The target is a tetratricopeptide repeat protein from Salmonella enterica: NILGYFYLNGKRGIKRDLQKGVQWYELAAAQGNADALINLGEIYYSGTQAPLDYARAFEFFDRAAKMGKSRALNYLAWMYTNGQFVDTDCRKAAELFAQGRTSFADDPHFQVTCEKDRQARAEAVAMREK

The starting binder was a 125-residue nanobody: QVQLVESGGGSVQAGGSLRLSCAASGSTSSINAMGWFRQAPGKEREGVAALISDTGATYYADSVKGRFTVSLDNAKNTVYLQMNSLKPEDTALYYCAAGLNGVPILYFPALVAYWGQGTQVTVSA

Predicted structure:
């Protein structure tokens, strides 16, 4: 895990090497290190150290969440809030934030986004019932 | 290739106000989140306030809610931190931070892509 950090950031005399950093994180993840899964998810979610890939980010965060990492739950909830890789699902996002022990449901962005989603769904249902 | 330059730090007595500025330059088109972190001597760096430019959403640490206001001037790529009712415990080196893809960097600090070098804020009792 720490070697992955050094390779990705070029610290302590180690040249920055994206592939080696990712390889070290994947090895740590295979040994049950859920923090390595979060780091991999962050790499693909941010798009700064590797090309942005929401599908891979989601998979890594989901694996970390299944290992009990609450930070991963917060990432998944954010992805459901914004419809990244998955369709927007504000109910699922709220459930995930609650499991992650964050009061993110009080977040202004979550509330604004989820009010818009609720209104759009209500309008769609109303149109179908005509 | 983004550079963040902070300004506006200084010394002030408790109860006073300061306004920090952070100008982003370089390849700024991908920046969608900007904010402020601080580090007091002997303590870990902590998030203070952040803003997502696409949505206008703002985020604050509990310790500064109601006293600090973050805002953004999109035309200048400059984020501001208005700090009111300052307390000695607000004394710290304040860092500007920028993130990509509209992430709320206060919630996900590992996703900060660019850091400034910091500006000192000192609040006297």
């Amino acid at each position: 895990n720490i070697l992955g950090y050094f390779y990705l950031n070029g610290k302590r005399g180690i040249k920055r090497d994206l592939q080696k950093g990712v390889q070290w994180y994947e090895l740590a993840a295979a040994q049950g290190n859920a923090d390595a899964l979060i780091n991999l998810g962050e790499i693909y979610y941010s798009g700064t150290q590797a090309p942005l890939d929401y599908a891979r980010a989601f998979e890594f965060f989901d694996r970390a969440a299944k290992m009990g990492k609450s930070r991963a739950l917060n990432y998944l909830a954010w992805m459901y809030t914004n419809g990244q890789f998955v369709d927007t699902d504000c109910r699922k996002a709220a459930e995930l934030f609650a499991q992650g022990r964050t009061s993110f449901a009080d977040d202004p962005h979550f509330q604004v986004t989820c009010e818009k989603d609720r209104q759009a769904r209500a309008e769609a249902v109303a149109m179908r019932e005509k | 290739q983004v550079q963040l330059v902070e300004s506006g730090g200084g010394s002030v007595q408790a109860g006073g106000s300061l306004r920090l500025s952070c100008a982003a330059s370089g390849s700024t088109s991908s920046i969608n989140a900007m904010g402020w972190f601080r580090q007091a001597p002997g303590k870990e760096r902590e998030g203070v306030a952040a803003l997502i430019s696409d949505t206008g959403a703002t985020y604050y640490a509990d310790s500064v809610k109601g006293r600090f206001t973050v805002s953004l001037d999109n035309a200048k790529n400059t984020v501001y931190l208005q700090m009111n009712s300052l307390k000695p415990e607000d004394t710290a080196l304040y860092y500007c931070a920028a993130g990509l893809n509209g992430v709320p960097i206060l919630y996900f600090p590992a996703l900060v892509a660019y850091w400034g070098q910091g500006t000192q804020v000192t609040v006297s009792a």

The site considered here is mostly helical. It offers the target's aromatic Y45, Y75 and W78, alongside polar residues such as E42, N82 and H109. Numbering runs sequentially along each chain and follows no antibody scheme. All structures and changes in binding described here were computed, not measured.

Each step edited the best design so far, called the baseline. The first baseline was the starting nanobody, which could not be placed reliably on the target.

The first step, A113->R in CDR3, likely made the binder neither tighter nor looser. Neither version had a dependable binding mode, so there were no contacts to interpret. The baseline was unchanged.

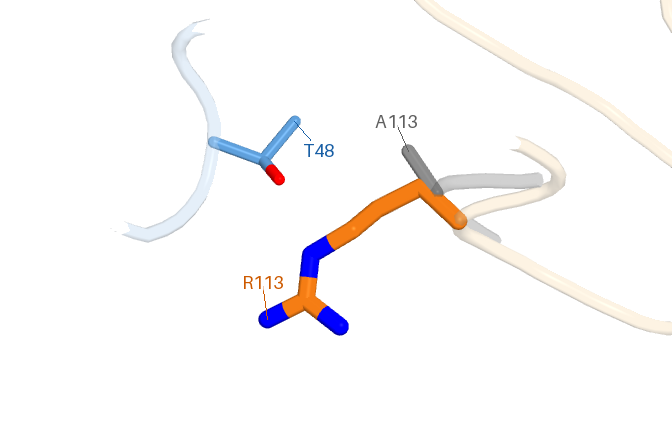
A113->R near target T48, with the old side chain gray, the new one orange and the target blue. Only one of the repeated predictions is pictured each time, with dashes for its possible hydrogen bonds; a bond that most other predictions lack is treated as absent in the text.

When L100->I and N101->D were made together in CDR3, predicted binding went down. The pair moved a side-chain branch and added a negative charge, but with the binder's position still uncertain, the loss had no structural explanation. Both edits were dropped.

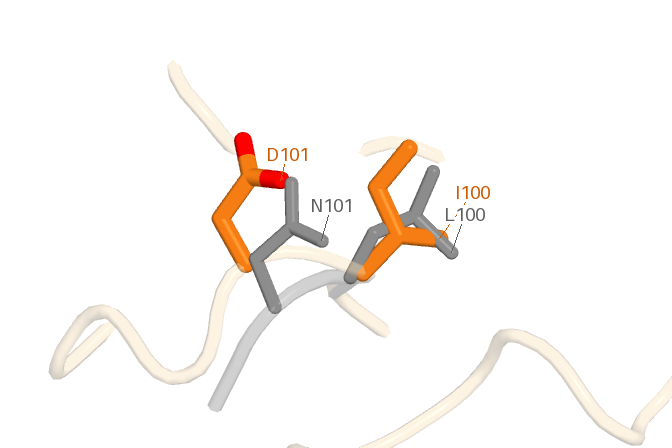
L100->I and N101->D, with the old binder laid onto the new pose and no target residue close enough to draw.

Introducing L111->Y into CDR3 lowered the modelled affinity. The binder lacked a settled position with either leucine or the bulkier aromatic ring, leaving the cause unclear. Leucine stayed.

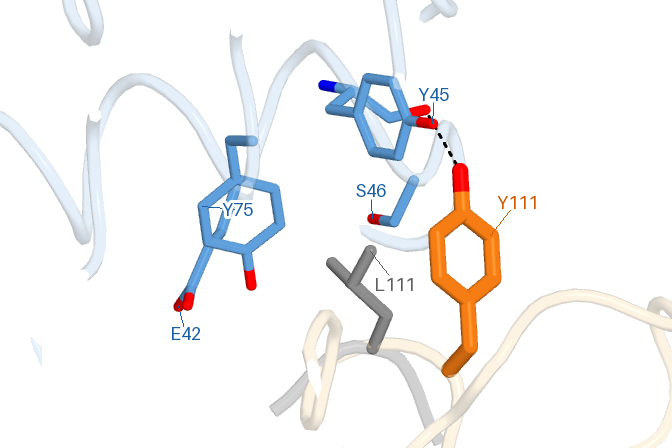
L111->Y with target E42, Y45, S46 and Y75.

Incorporating Y107->V and F108->W in CDR3 was predicted to boost affinity greatly. A well-defined complex now emerged, in which the binder's W108 lay against target R71, N74, Y75, W78 and F104, while its V107 touched target F104. The broad indole of tryptophan plausibly anchored the loop on this aromatic patch, although removing the neighboring tyrosine may also have helped. The double edit became the baseline.

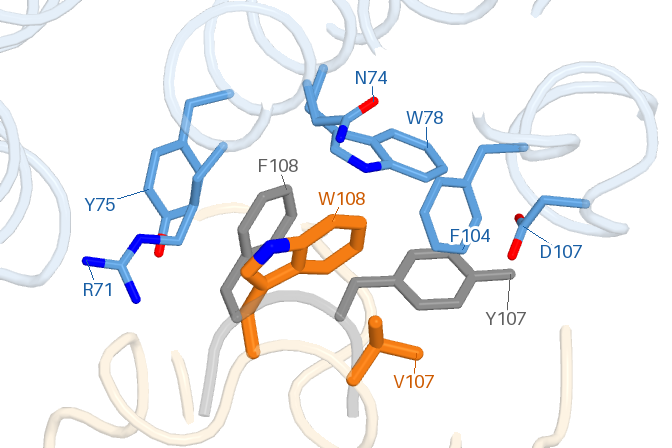
Y107->V and F108->W with target R71, N74, Y75, W78 and F104.

Computed affinity after P109->G and A113->R stood far below that of the baseline. The binder's P109 had made no lasting contact, and its A113 had only grazed target S46 and T48, yet the variant no longer docked convincingly. Since A113->R had been harmless earlier, one reading is that trading rigid proline for flexible glycine loosened CDR3. The pair was discarded.

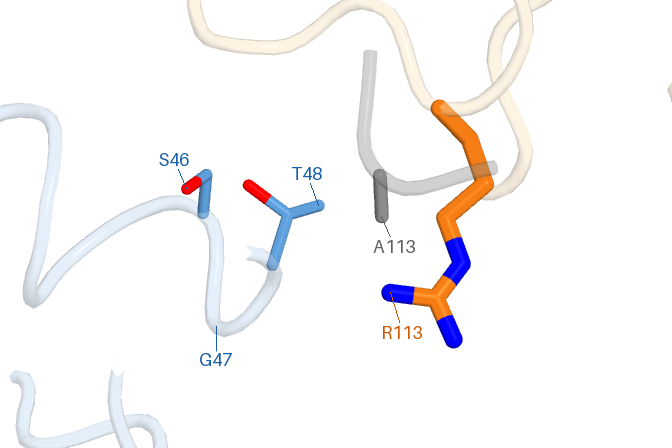
A113->R with target S46, G47 and T48.

W108->F and L111->R likely made the nanobody a far looser binder. Its W108 had covered the aromatic patch and its L111 had rested on target Y45 and Y75, but after the edits no reliable placement remained. A smaller ring, a charge pushed against the tyrosines, or both could have been responsible. Neither edit was kept.

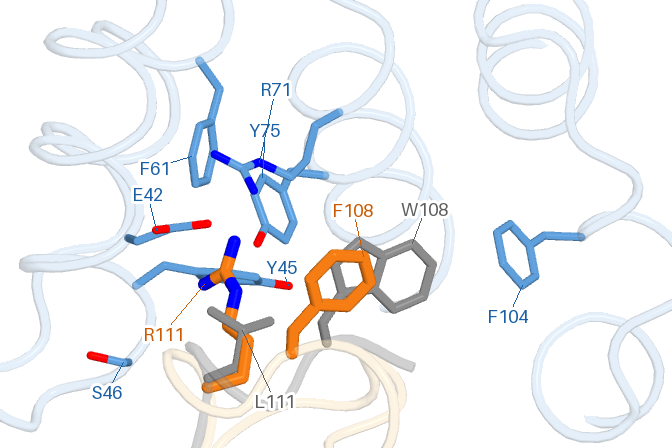
W108->F and L111->R laid onto the earlier design's pose, with target residues including Y45, R71, Y75 and F104.

With G102->K in CDR3, predicted binding went up. The residue kept its backbone hydrogen bonds to target N82 and H109, and the new side chain also lay against that histidine. Elsewhere, binder N101 gained hydrogen bonds to target Y54 and Q84, and binder L111 reached target S46, while binder V107 left target F104. Lysine's long hydrocarbon stem may have supplied packing that glycine could not, helping to seat the loop. K102 joined the baseline.

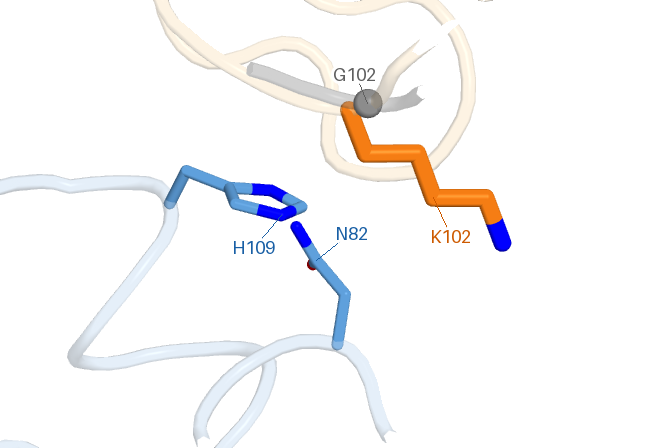
G102->K with target N82 and H109.

Introducing Y59->G in CDR2 and A113->G in CDR3 sharply lowered the expected affinity. The binder's Y59 had hydrogen-bonded to target D107 and packed against D107 and P108, and glycine did neither. Binder position 113 remained marginal, L100 lost target L52, and V107 regained target F104. Losing the tyrosine's ring and hydroxyl seemed the likelier cause, though it was not tested alone. The baseline held.

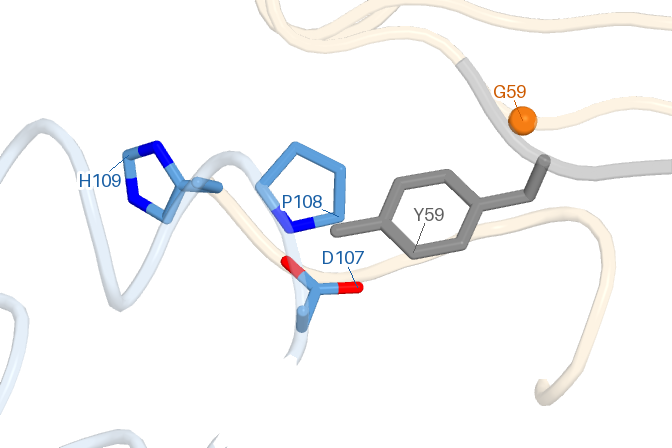
Y59->G with target D107, P108 and H109.

Incorporating Y59->W and V103->L was predicted to reduce affinity severely. Binder Y59 had sat on target D107 and P108, and binder V103 on target Y45 and W78. With both enlarged, the complex became uncertain, suggesting that at least one of these positions had little room to spare. Both edits were set aside.

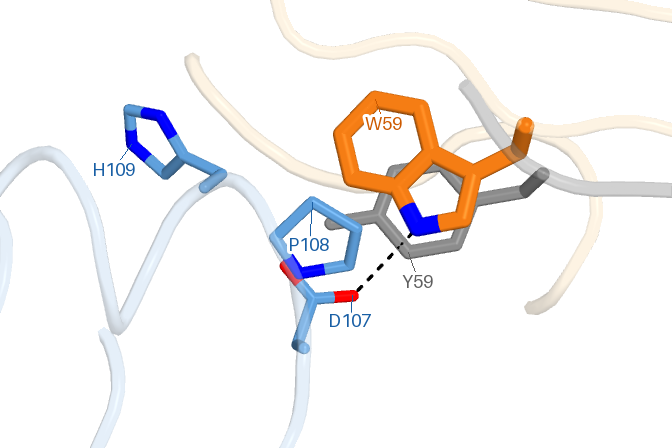
Y59->W with target D107, P108 and H109.

Modelled affinity after I52->V and T55->I in CDR2 stood far below the baseline's. Binder V52 still touched target H109. Binder I55 kept contact with target V112 but lost threonine's packing and hydrogen bond to the histidine. The binder's Y59 also slipped off target P108, while its V107 met target F104 again. Isoleucine has no hydroxyl, so the lost polar contact was a reasonable suspect. The pair was rejected.

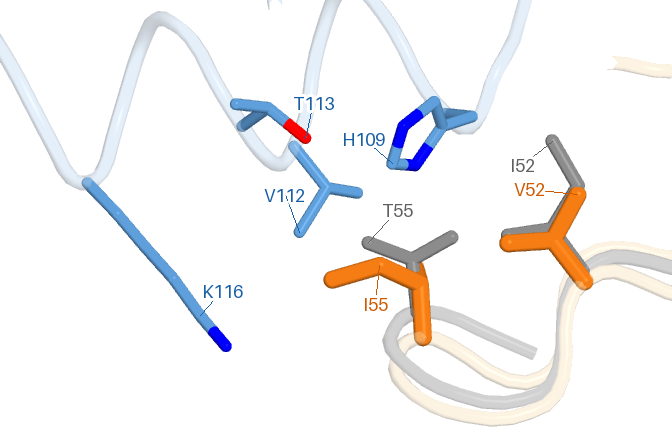
I52->V and T55->I with target H109, V112, T113 and K116.

K102->R and P104->G in CDR3 likely made the binder much looser. Arginine reproduced lysine's contacts with target N82 and H109, whereas glycine gave up proline's contact with target W78. Proline both stacks well on aromatic rings and restrains a loop, so its removal probably mattered more. Neither edit was carried forward.

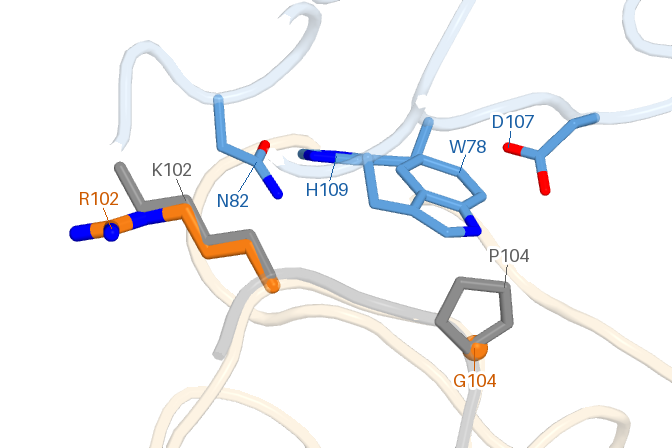
K102->R and P104->G with target W78, N82, D107 and H109.

When I52->L and L111->V were made, computed binding went down steeply. Binder L52 still met target H109, and the shorter V111 retained target Y45 and Y75 but no longer reached S46. Such small contact changes did not account for so large a loss. The baseline stayed as it was.

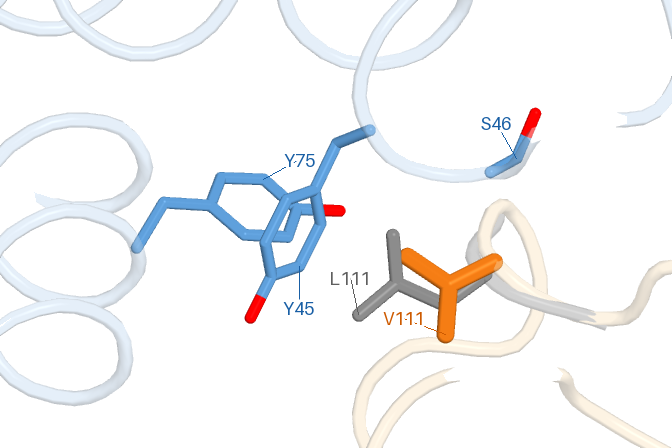
L111->V with target Y45, S46 and Y75.

Introducing L111->Q and V112->L kept the predicted affinity about the same. Glutamine stayed against target Y45, lost target S46 and exchanged packing for a hydrogen bond at target Y75. Either residue at binder position 112 merely brushed target T48. Binder W108 gained a hydrogen bond to target Y75, while binder K102 lost its backbone bond to target H109. Gains and losses may have cancelled, and the edits were not adopted.

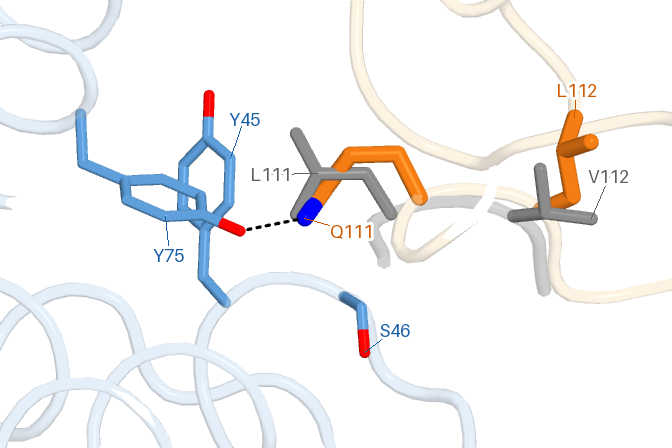
L111->Q and V112->L with target Y45, S46 and Y75.

Incorporating V107->T and A113->R was predicted to boost affinity. Neither valine nor threonine at binder position 107 held a steady contact. Where alanine had only skimmed target S46 and T48, arginine lay along target G47 and T48 and hydrogen-bonded to the G47 backbone. Binder W108 also gained target T102, while binder L111 lost target S46.

Arginine's reach offered a plausible explanation, but the same edit had done nothing for the starting binder and had been part of a large predicted loss alongside P109->G. Any benefit may therefore have required an already seated CDR3, and threonine may have contributed too. Both edits entered the baseline.

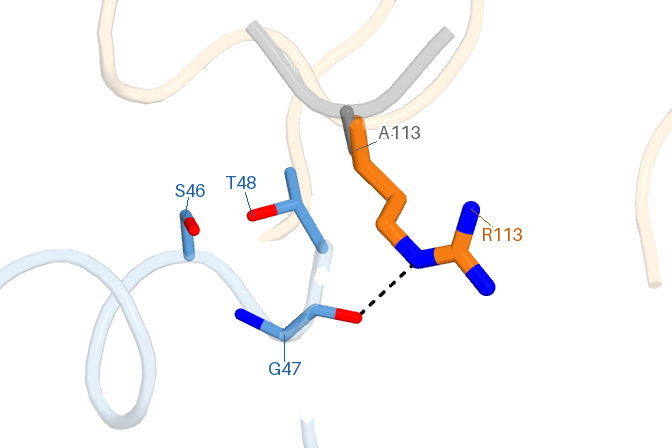
A113->R with target S46, G47 and T48.

Expected affinity after A110->R in CDR3 stood about level with that of the baseline. Alanine had touched target E42, and arginine added a salt bridge to it but also came close to the positive target R71. Repulsion may have offset the attraction, so alanine was retained.

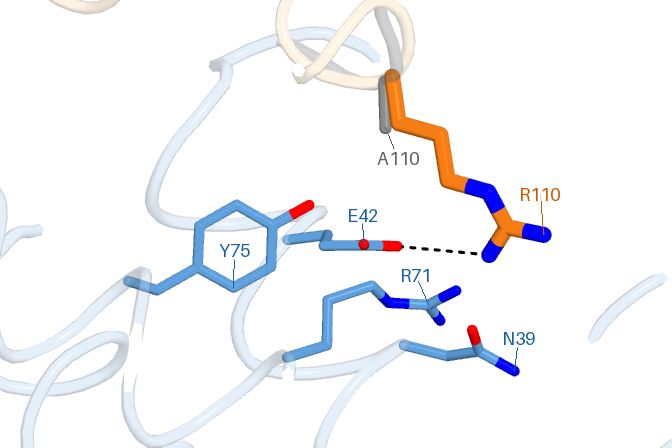
A110->R with target N39, E42, R71 and Y75.

I52->K in CDR2 likely made the binder far looser. Isoleucine had packed against target H109, and with lysine the binder could no longer be placed with confidence. This spot probably tolerated a flexible, charged side chain poorly, even though lysine had suited binder position 102 beside the same histidine. The edit was dropped.

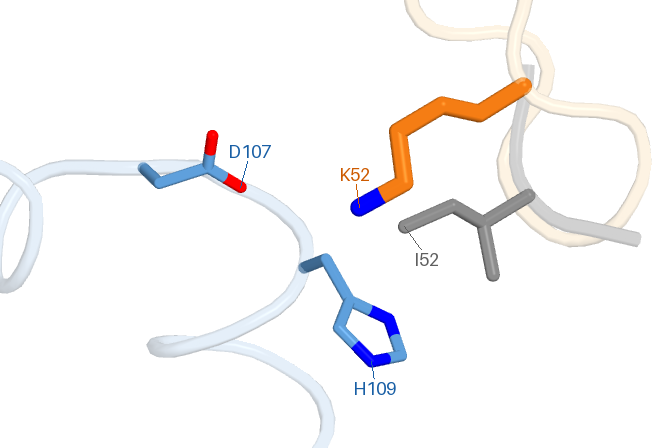
I52->K with target D107 and H109.

The best design was the baseline established by V107->T and A113->R. Relative to the start, it carried G102->K, Y107->T, F108->W and A113->R, and it was predicted to bind far better, through a well-defined interface.

Its sequence was: QVQLVESGGGSVQAGGSLRLSCAASGSTSSINAMGWFRQAPGKEREGVAALISDTGATYYADSVKGRFTVSLDNAKNTVYLQMNSLKPEDTALYYCAAGLNKVPILTWPALVRYWGQGTQVTVSA

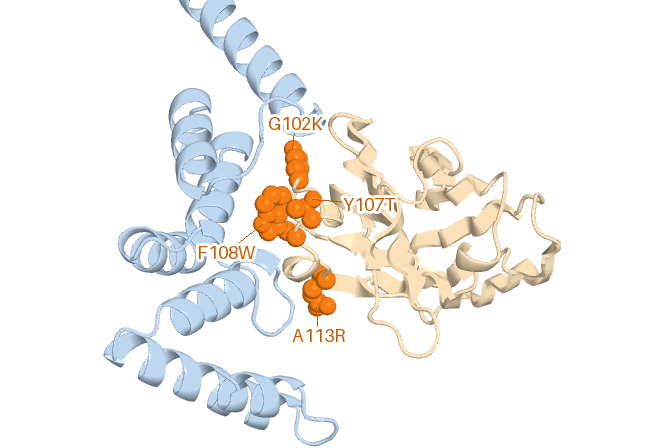
The whole final complex, with the target pale blue, the binder pale orange and side chains that differ from the start as orange spheres.

For this target, the predictions favored a CDR3 that covers the aromatic surface of target Y45, Y75 and W78. On the binder, that meant a large ring at W108, compact nonpolar residues at V103 and P104, and leucine at 111, where glutamine also appeared tolerable. Around this core, they favored binder N101 hydrogen-bonding to target Y54, Q84 and the Y45 backbone, binder K102 lying along target H109, and binder R113 reaching the target's G47 backbone. In CDR2, they favored keeping nonpolar I52 and hydroxyl-bearing T55 against target H109, and Y59 against target D107 and P108.

The predictions disfavored lysine at binder position 52, and gave no reward for a salt bridge placed beside a like charge. They also disfavored variants that replaced the binder's P104, P109 or Y59 with glycine, shrank W108 while charging position 111, or enlarged Y59 and V103. Even conservative changes to binder I52 fared badly when combined with T55->I or L111->V. Because those edits came in pairs, the warnings apply most firmly to the combinations.